Side-chain edits in a nanobody against a mycobacterial GAF domain-containing protein

The site on this target, a GAF domain-containing protein from Mycobacterium, poses a problem of mixed chemistry. It consists mostly of loops, where small alanines and larger nonpolar side chains lie among acidic residues and arginines. A binder has to cover the nonpolar surface while accommodating the charges around it. All structures and statements about binding here come from computation, and none from experiment.

Target sequence: MSWCTVLRSSGGELHRLAGSPGAPETRANSAPWLPIERAAALDGGADWVPQAWRDMDTTMVAAPLGDTHTAVVLGRPGPEFRPSEVARLGYLAGIVATMLR

Starting nanobody (VHH) sequence: EVQLVESGGGLVQPGGSLRLSCAASGRLSSFAITAWFRQAPGQEREFVAGIRRRRDKTLYADSVRGRFTNSRDNSKNTLYLQMNSLRAEDTAVYYCAAAYAYDLDEPPKEGLFSYWGQGTLVTVSS

Folding the sequences together gives this model.
Amino acid sequence: MSWCTVLRSSGGELHRLAGSPGAPETRANSAPWLPIERAAALDGGADWVPQAWRDMDTTMVAAPLGDTHTAVVLGRPGPEFRPSEVARLGYLAGIVATMLR
Amino acid sequence: EVQLVESGGGLVQPGGSLRLSCAASGRLSSFAITAWFRQAPGQEREFVAGIRRRRDKTLYADSVRGRFTNSRDNSKNTLYLQMNSLRAEDTAVYYCAAAYAYDLDEPPKEGLFSYWGQGTLVTVSS
Repeated sequence: MSWCTVLRSSGGELHRLAGSPGAPETRANSAPWLPIERAAALDGGADWVPQAWRDMDTTMVAAPLGDTHTAVVLGRPGPEFRPSEVARLGYLAGIVATMLR
Repeated sequence: EVQLVESGGGLVQPGGSLRLSCAASGRLSSFAITAWFRQAPGQEREFVAGIRRRRDKTLYADSVRGRFTNSRDNSKNTLYLQMNSLRAEDTAVYYCAAAYAYDLDEPPKEGLFSYWGQGTLVTVSS
């Protein structure tokens, strides 16, 4: 099941601004990968990742949305995202951010 | 605060070997990728070798493939670079770096790395 969420790091706290059904609950910890400058893969098995996410063998990609402290994250169980999918996320996030200004 | 400290640099003859170490104050298993970069005088910093945590995928620059081996020891929280068959063009300051995100299909770009060591000098000279 694929999911999408928008996260913002502010004041040492992580805020979930939006999320699709099935997006995992974020513990109230920092996202150490923020700030993020460009679309990139995240490691769903790293120690900072909530255990529930790690148990799902989730693959993730993220891109900045408007500024480097706000990001859109896509996640899914199963195969890693292709490089073209990561690039597309970055491009679309940039377009969306411009429209939201 | 994550700190990375390189060691093991020095003077070595062409054809020789050297092993670099990078001690981390944070857990290496928290990073998506750890890597070595190097910078020769007058040159841009370039990627040398990296390890993605997921499936322990190793990455190497073409110039070092087959000669350098990148590894990590999570129990000692230390990253290693074994350099064999050293050449004069390997002379550079070598940096350890870590990041919570990575590129999937490109050589890792330095801009994704948030944590850097101070560097250790490797000189290959006859």

Residues are numbered sequentially along each chain, not by an antibody scheme. Target residues are labelled as such, and all others belong to the binder, whose binding loops are CDR1, CDR2 and CDR3. Each step edits the current lead, initially the starting nanobody, and is compared with it.

Step 1. S29I replaces a CDR1 serine that makes hydrogen bonds to target D47, including a backbone-to-backbone bond. Predicted binding is about the same, and the edit is not kept. The isoleucine only brushes target A46 and D47, which suggests that the lost hydrogen bonds contribute little net strength in the starting design.

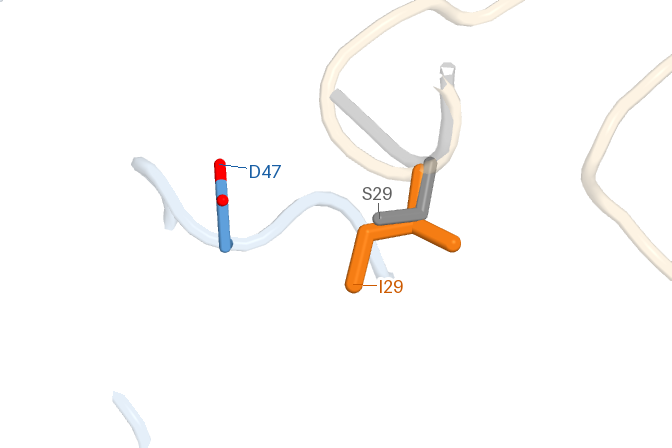
S29I beside target D47, with the old side chain in gray, the new one in orange and the target in blue. Throughout, dashed lines are the polar contacts of just the one model drawn; only those that persist from model to model count as bonds in the text.

Step 2. S30A changes a CDR1 serine in light contact with target A46, D47 and W48, and L112K changes a CDR3 leucine resting on target R38 and A40. The variant is predicted to bind more weakly and is dropped. A30 keeps the same light contacts, while K112 lies against target R38. Repulsion between these positive side chains is a plausible cause, though neither edit is tested alone.

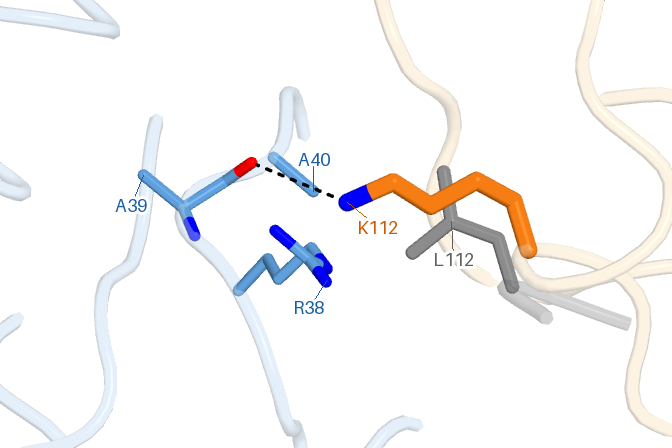
L112K with target R38, A39 and A40.

Step 3. A32V, R53N and D105P alter one residue in each binding loop. A32 grazes target D43, and D105 grazes target P83. R53 lies against target D43 and G45 and forms a salt bridge with the aspartate. Predicted binding is far weaker, so the current lead stands. The variant cannot be placed reliably on the target, leaving no contacts to interpret. Losing the salt bridge or constraining CDR3 with proline could each contribute.

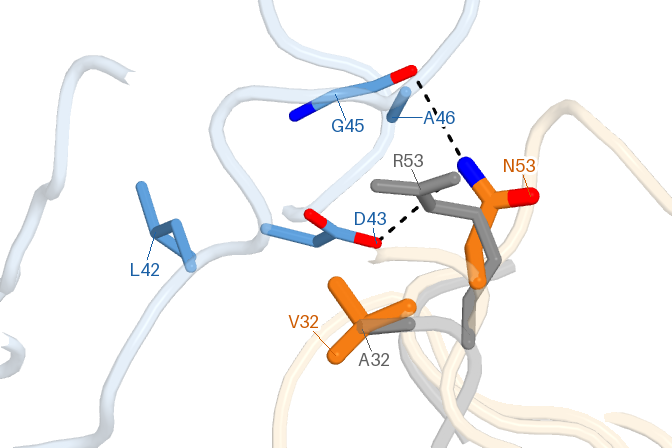
R53N and A32V with target L42, D43, G45 and A46.

Step 4. R54E, L104Y and L112V are made together. In CDR2, R54 forms a salt bridge with target D57. In CDR3, L104 sits against target A41, F81, P83 and V86, and L112 against target R38 and A40. This design is expected to be a much weaker binder and is discarded. E54 lies near the like charge of target E80. Y104 touches target A41, E80 and P83 and hydrogen-bonds to the glutamate, but gives up target F81 and V86. V112 scarcely reaches target R38, and D103 loses its salt bridge to that arginine. Repulsion and poorer nonpolar packing may both be involved.

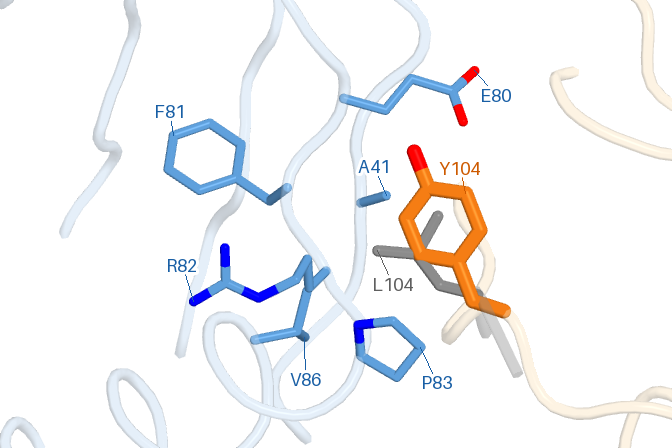
L104Y among target A41, E80, F81, R82, P83 and V86.

Step 5. A32Y enlarges the CDR1 alanine that only grazes target D43. The variant is predicted to bind more tightly and becomes the current lead. The tyrosine lies across target A41, L42 and D43 and hydrogen-bonds to target E80. Covering this stretch of loop apparently outweighs the packing lost between Y102 and target A41, L104 and target V86, and L112 and target R38.

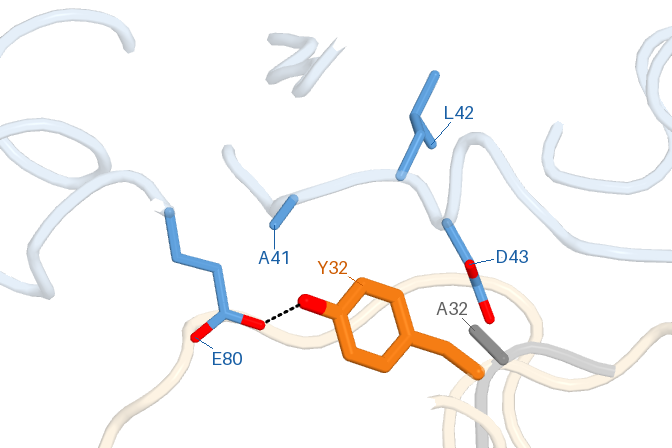
A32Y with target A41, L42, D43 and E80.

Step 6. Y102T replaces a CDR3 tyrosine whose backbone hydrogen-bonds to the backbone of target A41. Predicted binding is much weaker, and the tyrosine stays. T102 keeps the backbone bond, while L104 loses its packing against target P83 and R53 gains a hydrogen bond to the backbone of target G45. These shifts do not readily explain so large an effect, though the ring may help to shape CDR3.

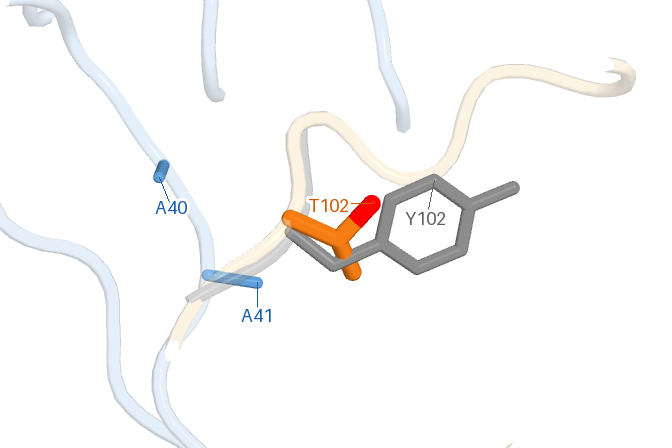
Y102T beside target A40 and A41.

Step 7. Y32F removes the hydroxyl from the tyrosine that covers target A41, L42 and D43 and bonds to target E80. Predicted binding is essentially unchanged, and the current lead keeps Y32. Phenylalanine covers the same residues without the hydrogen bond, so the gain in step 5 probably comes from the ring.

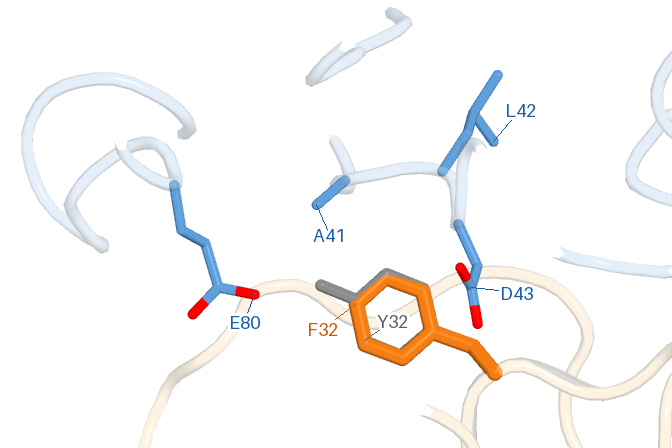
Y32F with target A41, L42, D43 and E80.

Step 8. S29G, G111K and L112S change the serine bonded to target D47 and two CDR3 residues that have no consistent target contact in the current lead. The result is expected to be a stronger binder, and all three edits are carried forward. G29 retains the backbone bond to target D47, and S30 now rests on target W48. K111 lies against target R38 and makes a backbone hydrogen bond with it, while S112 finds no regular partner. The added contacts may account for the gain, but no single edit can be credited.

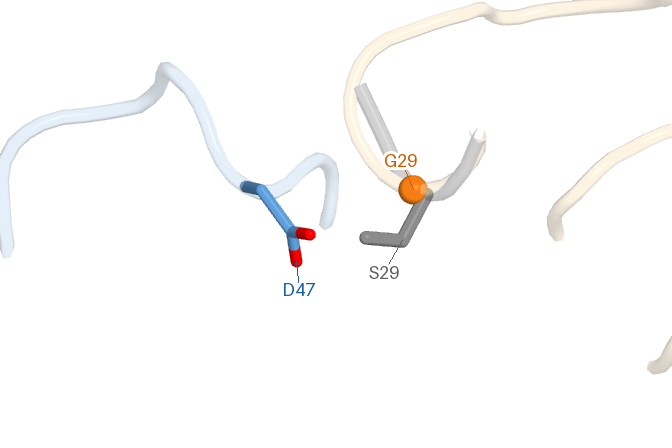
S29G beside target D47.

Step 9. R27D, S30N and L104F are combined. In CDR1, R27 forms a salt bridge with target D47 and S30 rests on target W48, while L104 contacts target A41, P83 and V86. The variant is predicted to bind far more weakly and is set aside. F104 keeps the leucine's partners and N30 hydrogen-bonds to target D47, but D27 brings a negative charge close to that same aspartate. Among other shifts, G29 loses its backbone bond, R54 loses a salt bridge with target E80, and both D103 and K111 bring their charges near target R38. Repulsion in CDR1 is one likely contributor.

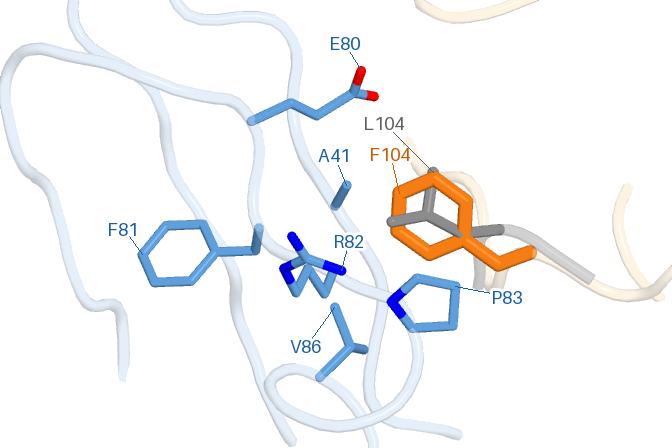
L104F among target A41, E80, F81, R82, P83 and V86.

Step 10. D103Y replaces a CDR3 aspartate in marginal contact with target R38, A39, A40 and V86. Predicted binding is weaker, and the edit is dropped. The tyrosine settles against target R38, A39 and A40, but K111 loses its backbone bond to target R38 and S30 its packing on target W48. The added bulk seems to displace interactions worth more than those it makes.

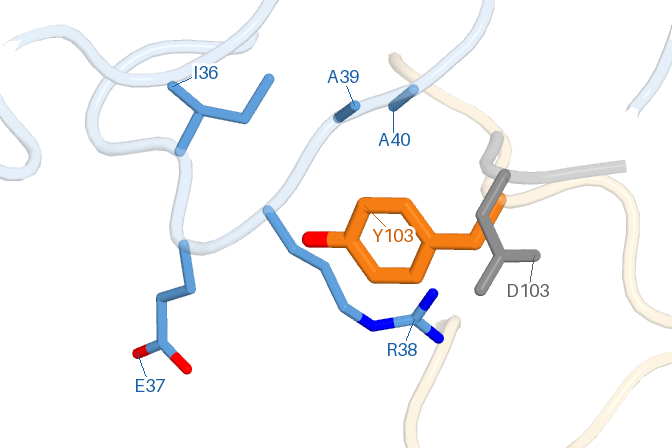
D103Y with target I36, E37, R38, A39 and A40.

Step 11. Y32A returns the residue lying across target A41, L42 and D43 to alanine. This design is expected to be a far weaker binder, so Y32 remains. The alanine only skims target D43, and S30, R53 and R54 lose contacts with target W48, A46 and E80, respectively. New contacts from R54 to target D57 and from Y102 to target A41 evidently do not compensate. As in step 5, the ring appears to anchor the interface.

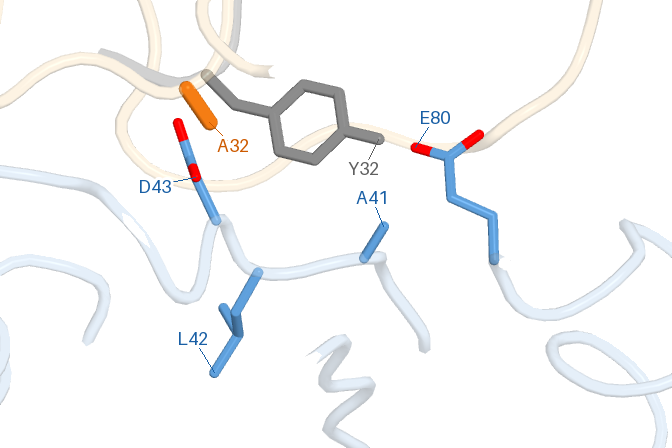
Y32A with target A41, L42, D43 and E80.

Step 12. E106D shortens an acidic CDR3 side chain that has no regular contact with the target. Predicted binding stays about level, and the current lead is retained. D106 also lacks a target partner, consistent with a position that tolerates a conservative change.

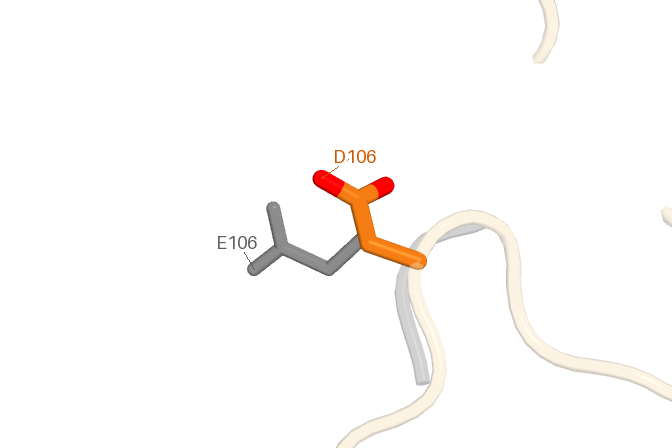
E106D, with no target residue near enough to be drawn.

Step 13. Y32L puts a branched aliphatic side chain in place of the ring on target A41, L42 and D43. The variant is predicted to bind much more weakly and is not kept. No dependable model of the complex emerges. Since phenylalanine is tolerated here, the position probably needs a flat aromatic face in addition to nonpolar character.

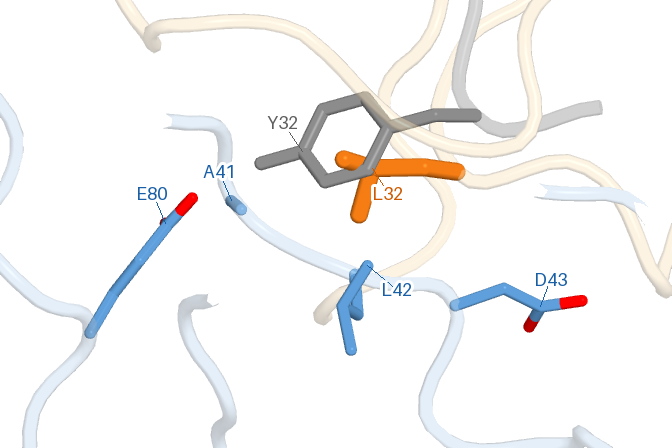
Y32L with target A41, L42, D43 and E80.

Step 14. G29R and Y32F change the glycine whose backbone bonds to target D47 and the tyrosine covering target A41, L42 and D43. Predicted binding is stronger, and the variant becomes the current lead. R29 keeps the backbone bond and adds packing and a salt bridge with target D47, while F32 preserves the ring contacts. S30 gains a hydrogen bond to the backbone of target W48, and L104 meets target E80 as R54 loses its salt bridge there. Y32F alone is neutral in step 7, so the arginine is the likelier source of the gain, although that comparison uses an earlier design.

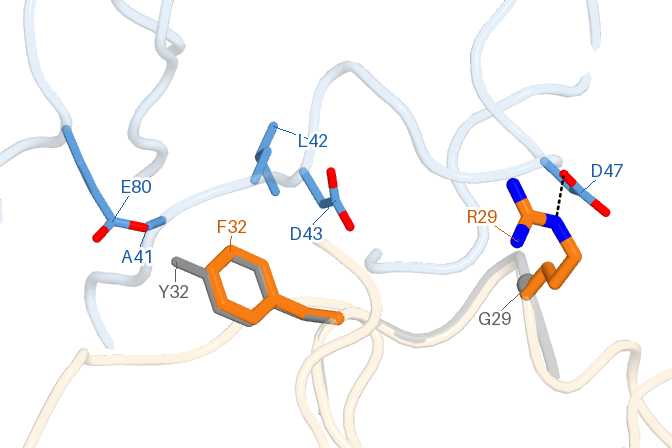
Y32F and G29R with target A41, L42, D43, D47 and E80.

Step 15. F32E, R54K and D103L are made together. F32 covers target A41, L42 and D43, R54 only brushes target D43, and D103 lightly touches target R38, A39, A40, P83 and V86. The design is expected to be a much weaker binder and is discarded. Its position on the target is too uncertain to assign contacts. Exchanging the ring for a negative charge near target D43 is a reasonable suspect, but the other edits cannot be excluded.

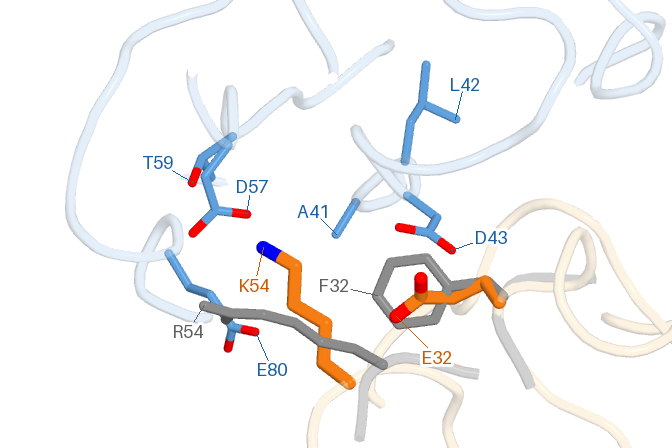
F32E and R54K with target A41, L42, D43, D57, T59 and E80.

Step 16. R27V replaces an arginine now in only slight contact with target D47, and S30H replaces the serine that rests on target W48 and bonds to its backbone. Predicted binding is far weaker, and neither edit is kept. V27 has no consistent partner, and H30 packs and hydrogen-bonds with target D47 instead of the tryptophan. R29 loses its backbone bond and packing with target D47, and R53 comes off target A46. The larger residue at position 30 may disturb how CDR1 sits.

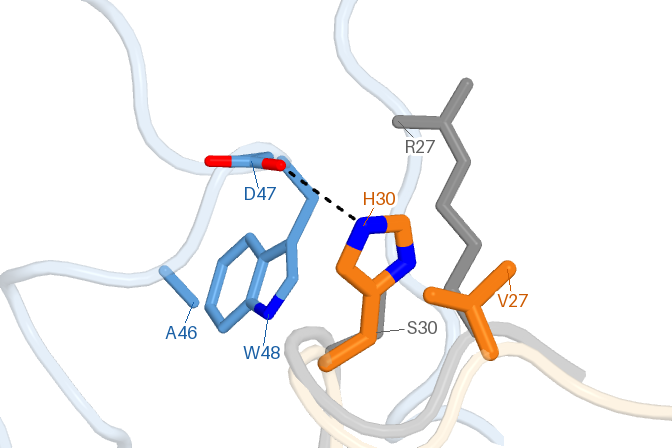
S30H and R27V with target A46, D47 and W48.

Step 17. S30G changes the same serine on target W48, and R52L changes a CDR2 arginine that forms a salt bridge with target E80. The variant is predicted to bind more weakly, leaving the current lead in place. G30 only skims target A46, D47 and W48, and L52 makes no regular contact. R54 takes over the salt bridge to target E80, while L104 loses its packing there. Either edit could be responsible, as each removes a polar interaction.

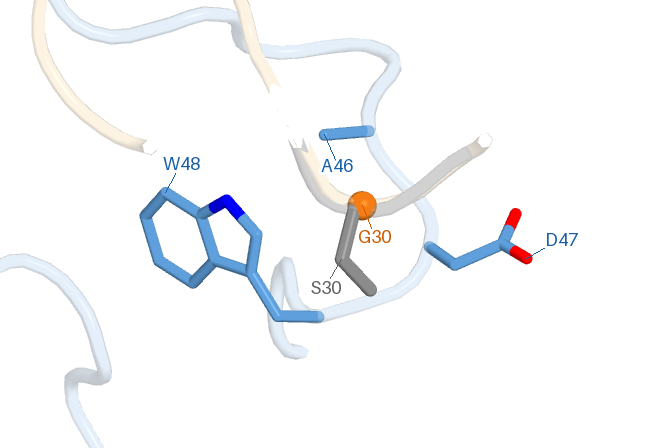
S30G with target A46, D47 and W48.

Step 18. R29S and F32A restore two starting residues, replacing the arginine paired with target D47 and the ring on target A41, L42 and D43. Predicted binding is much weaker, and the variant is dropped. S29 hydrogen-bonds to target D47, A32 hardly reaches target D43, and S30 loses its hold on target W48. As in step 11, R54 pairs with target D57 and Y102 packs against target A41. That parallel suggests that the missing ring explains much of the loss.

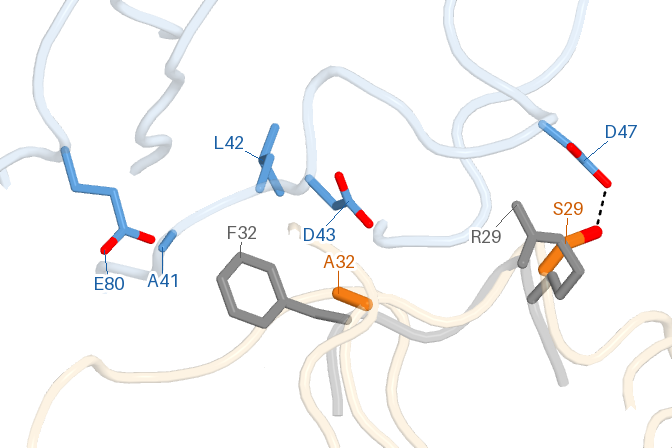
R29S and F32A with target A41, L42, D43, D47 and E80.

Step 19. F32A, A101L and K111G change the ring on target A41, L42 and D43, a CDR3 alanine grazing target W33, A40, A41 and L42, and the lysine with a backbone bond to target R38. The design is expected to be a far weaker binder and is not adopted. L101 fits against target W33, I36, A40 and L42, but A32 and G111 make only faint contacts. S30 also leaves target W48, and L104 leaves target E80. Loss of the ring probably weighs heavily, and the value of L101 alone remains unknown.

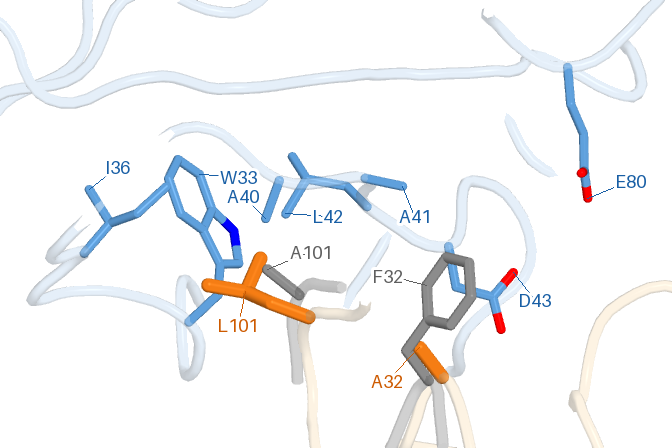
A101L and F32A with target W33, I36, A40, A41, L42, D43 and E80.

The best design overall is the one from step 14. It differs from the start by S29R, A32F, G111K and L112S, is predicted to bind far more tightly, and has a confidently modelled interface.

Final sequence: EVQLVESGGGLVQPGGSLRLSCAASGRLRSFFITAWFRQAPGQEREFVAGIRRRRDKTLYADSVRGRFTNSRDNSKNTLYLQMNSLRAEDTAVYYCAAAYAYDLDEPPKEKSFSYWGQGTLVTVSS

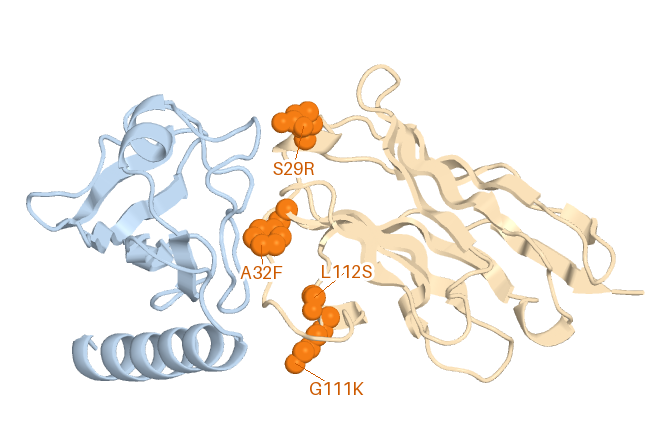
The whole final complex, with the target in pale blue, the binder in pale orange and the side chains that differ from the start as orange spheres.

The predictions most clearly favor an aromatic ring at binder position 32, lying across target A41, L42 and D43. Phenylalanine and tyrosine serve about equally, whereas alanine and leucine give much weaker predicted binding. Around this ring, the favored design meets the target's acids with arginines: R29 with target D47, R52 with target E80 and R53 with target D43. It also keeps a small hydrogen-bonding serine at position 30 against target W48. Support for these arginines and the serine comes from combined edits and is less direct.

In CDR3, the predictions favor tyrosine over threonine at position 102, although both make the backbone bond to target A41. The favored design also has L104 against target A41, E80 and P83, a backbone bond between K111 and target R38, and Y100, which is never edited, on target P32 and W33. Designs tend to fare worse in the predictions when they bring negative charge toward target D47 or E80, place lysine at position 112 beside target R38, or carry bulkier side chains at positions 30, 103 or 104. Of these, only D103Y is tested alone, and it suggests that extra packing is of little use when it displaces existing interactions.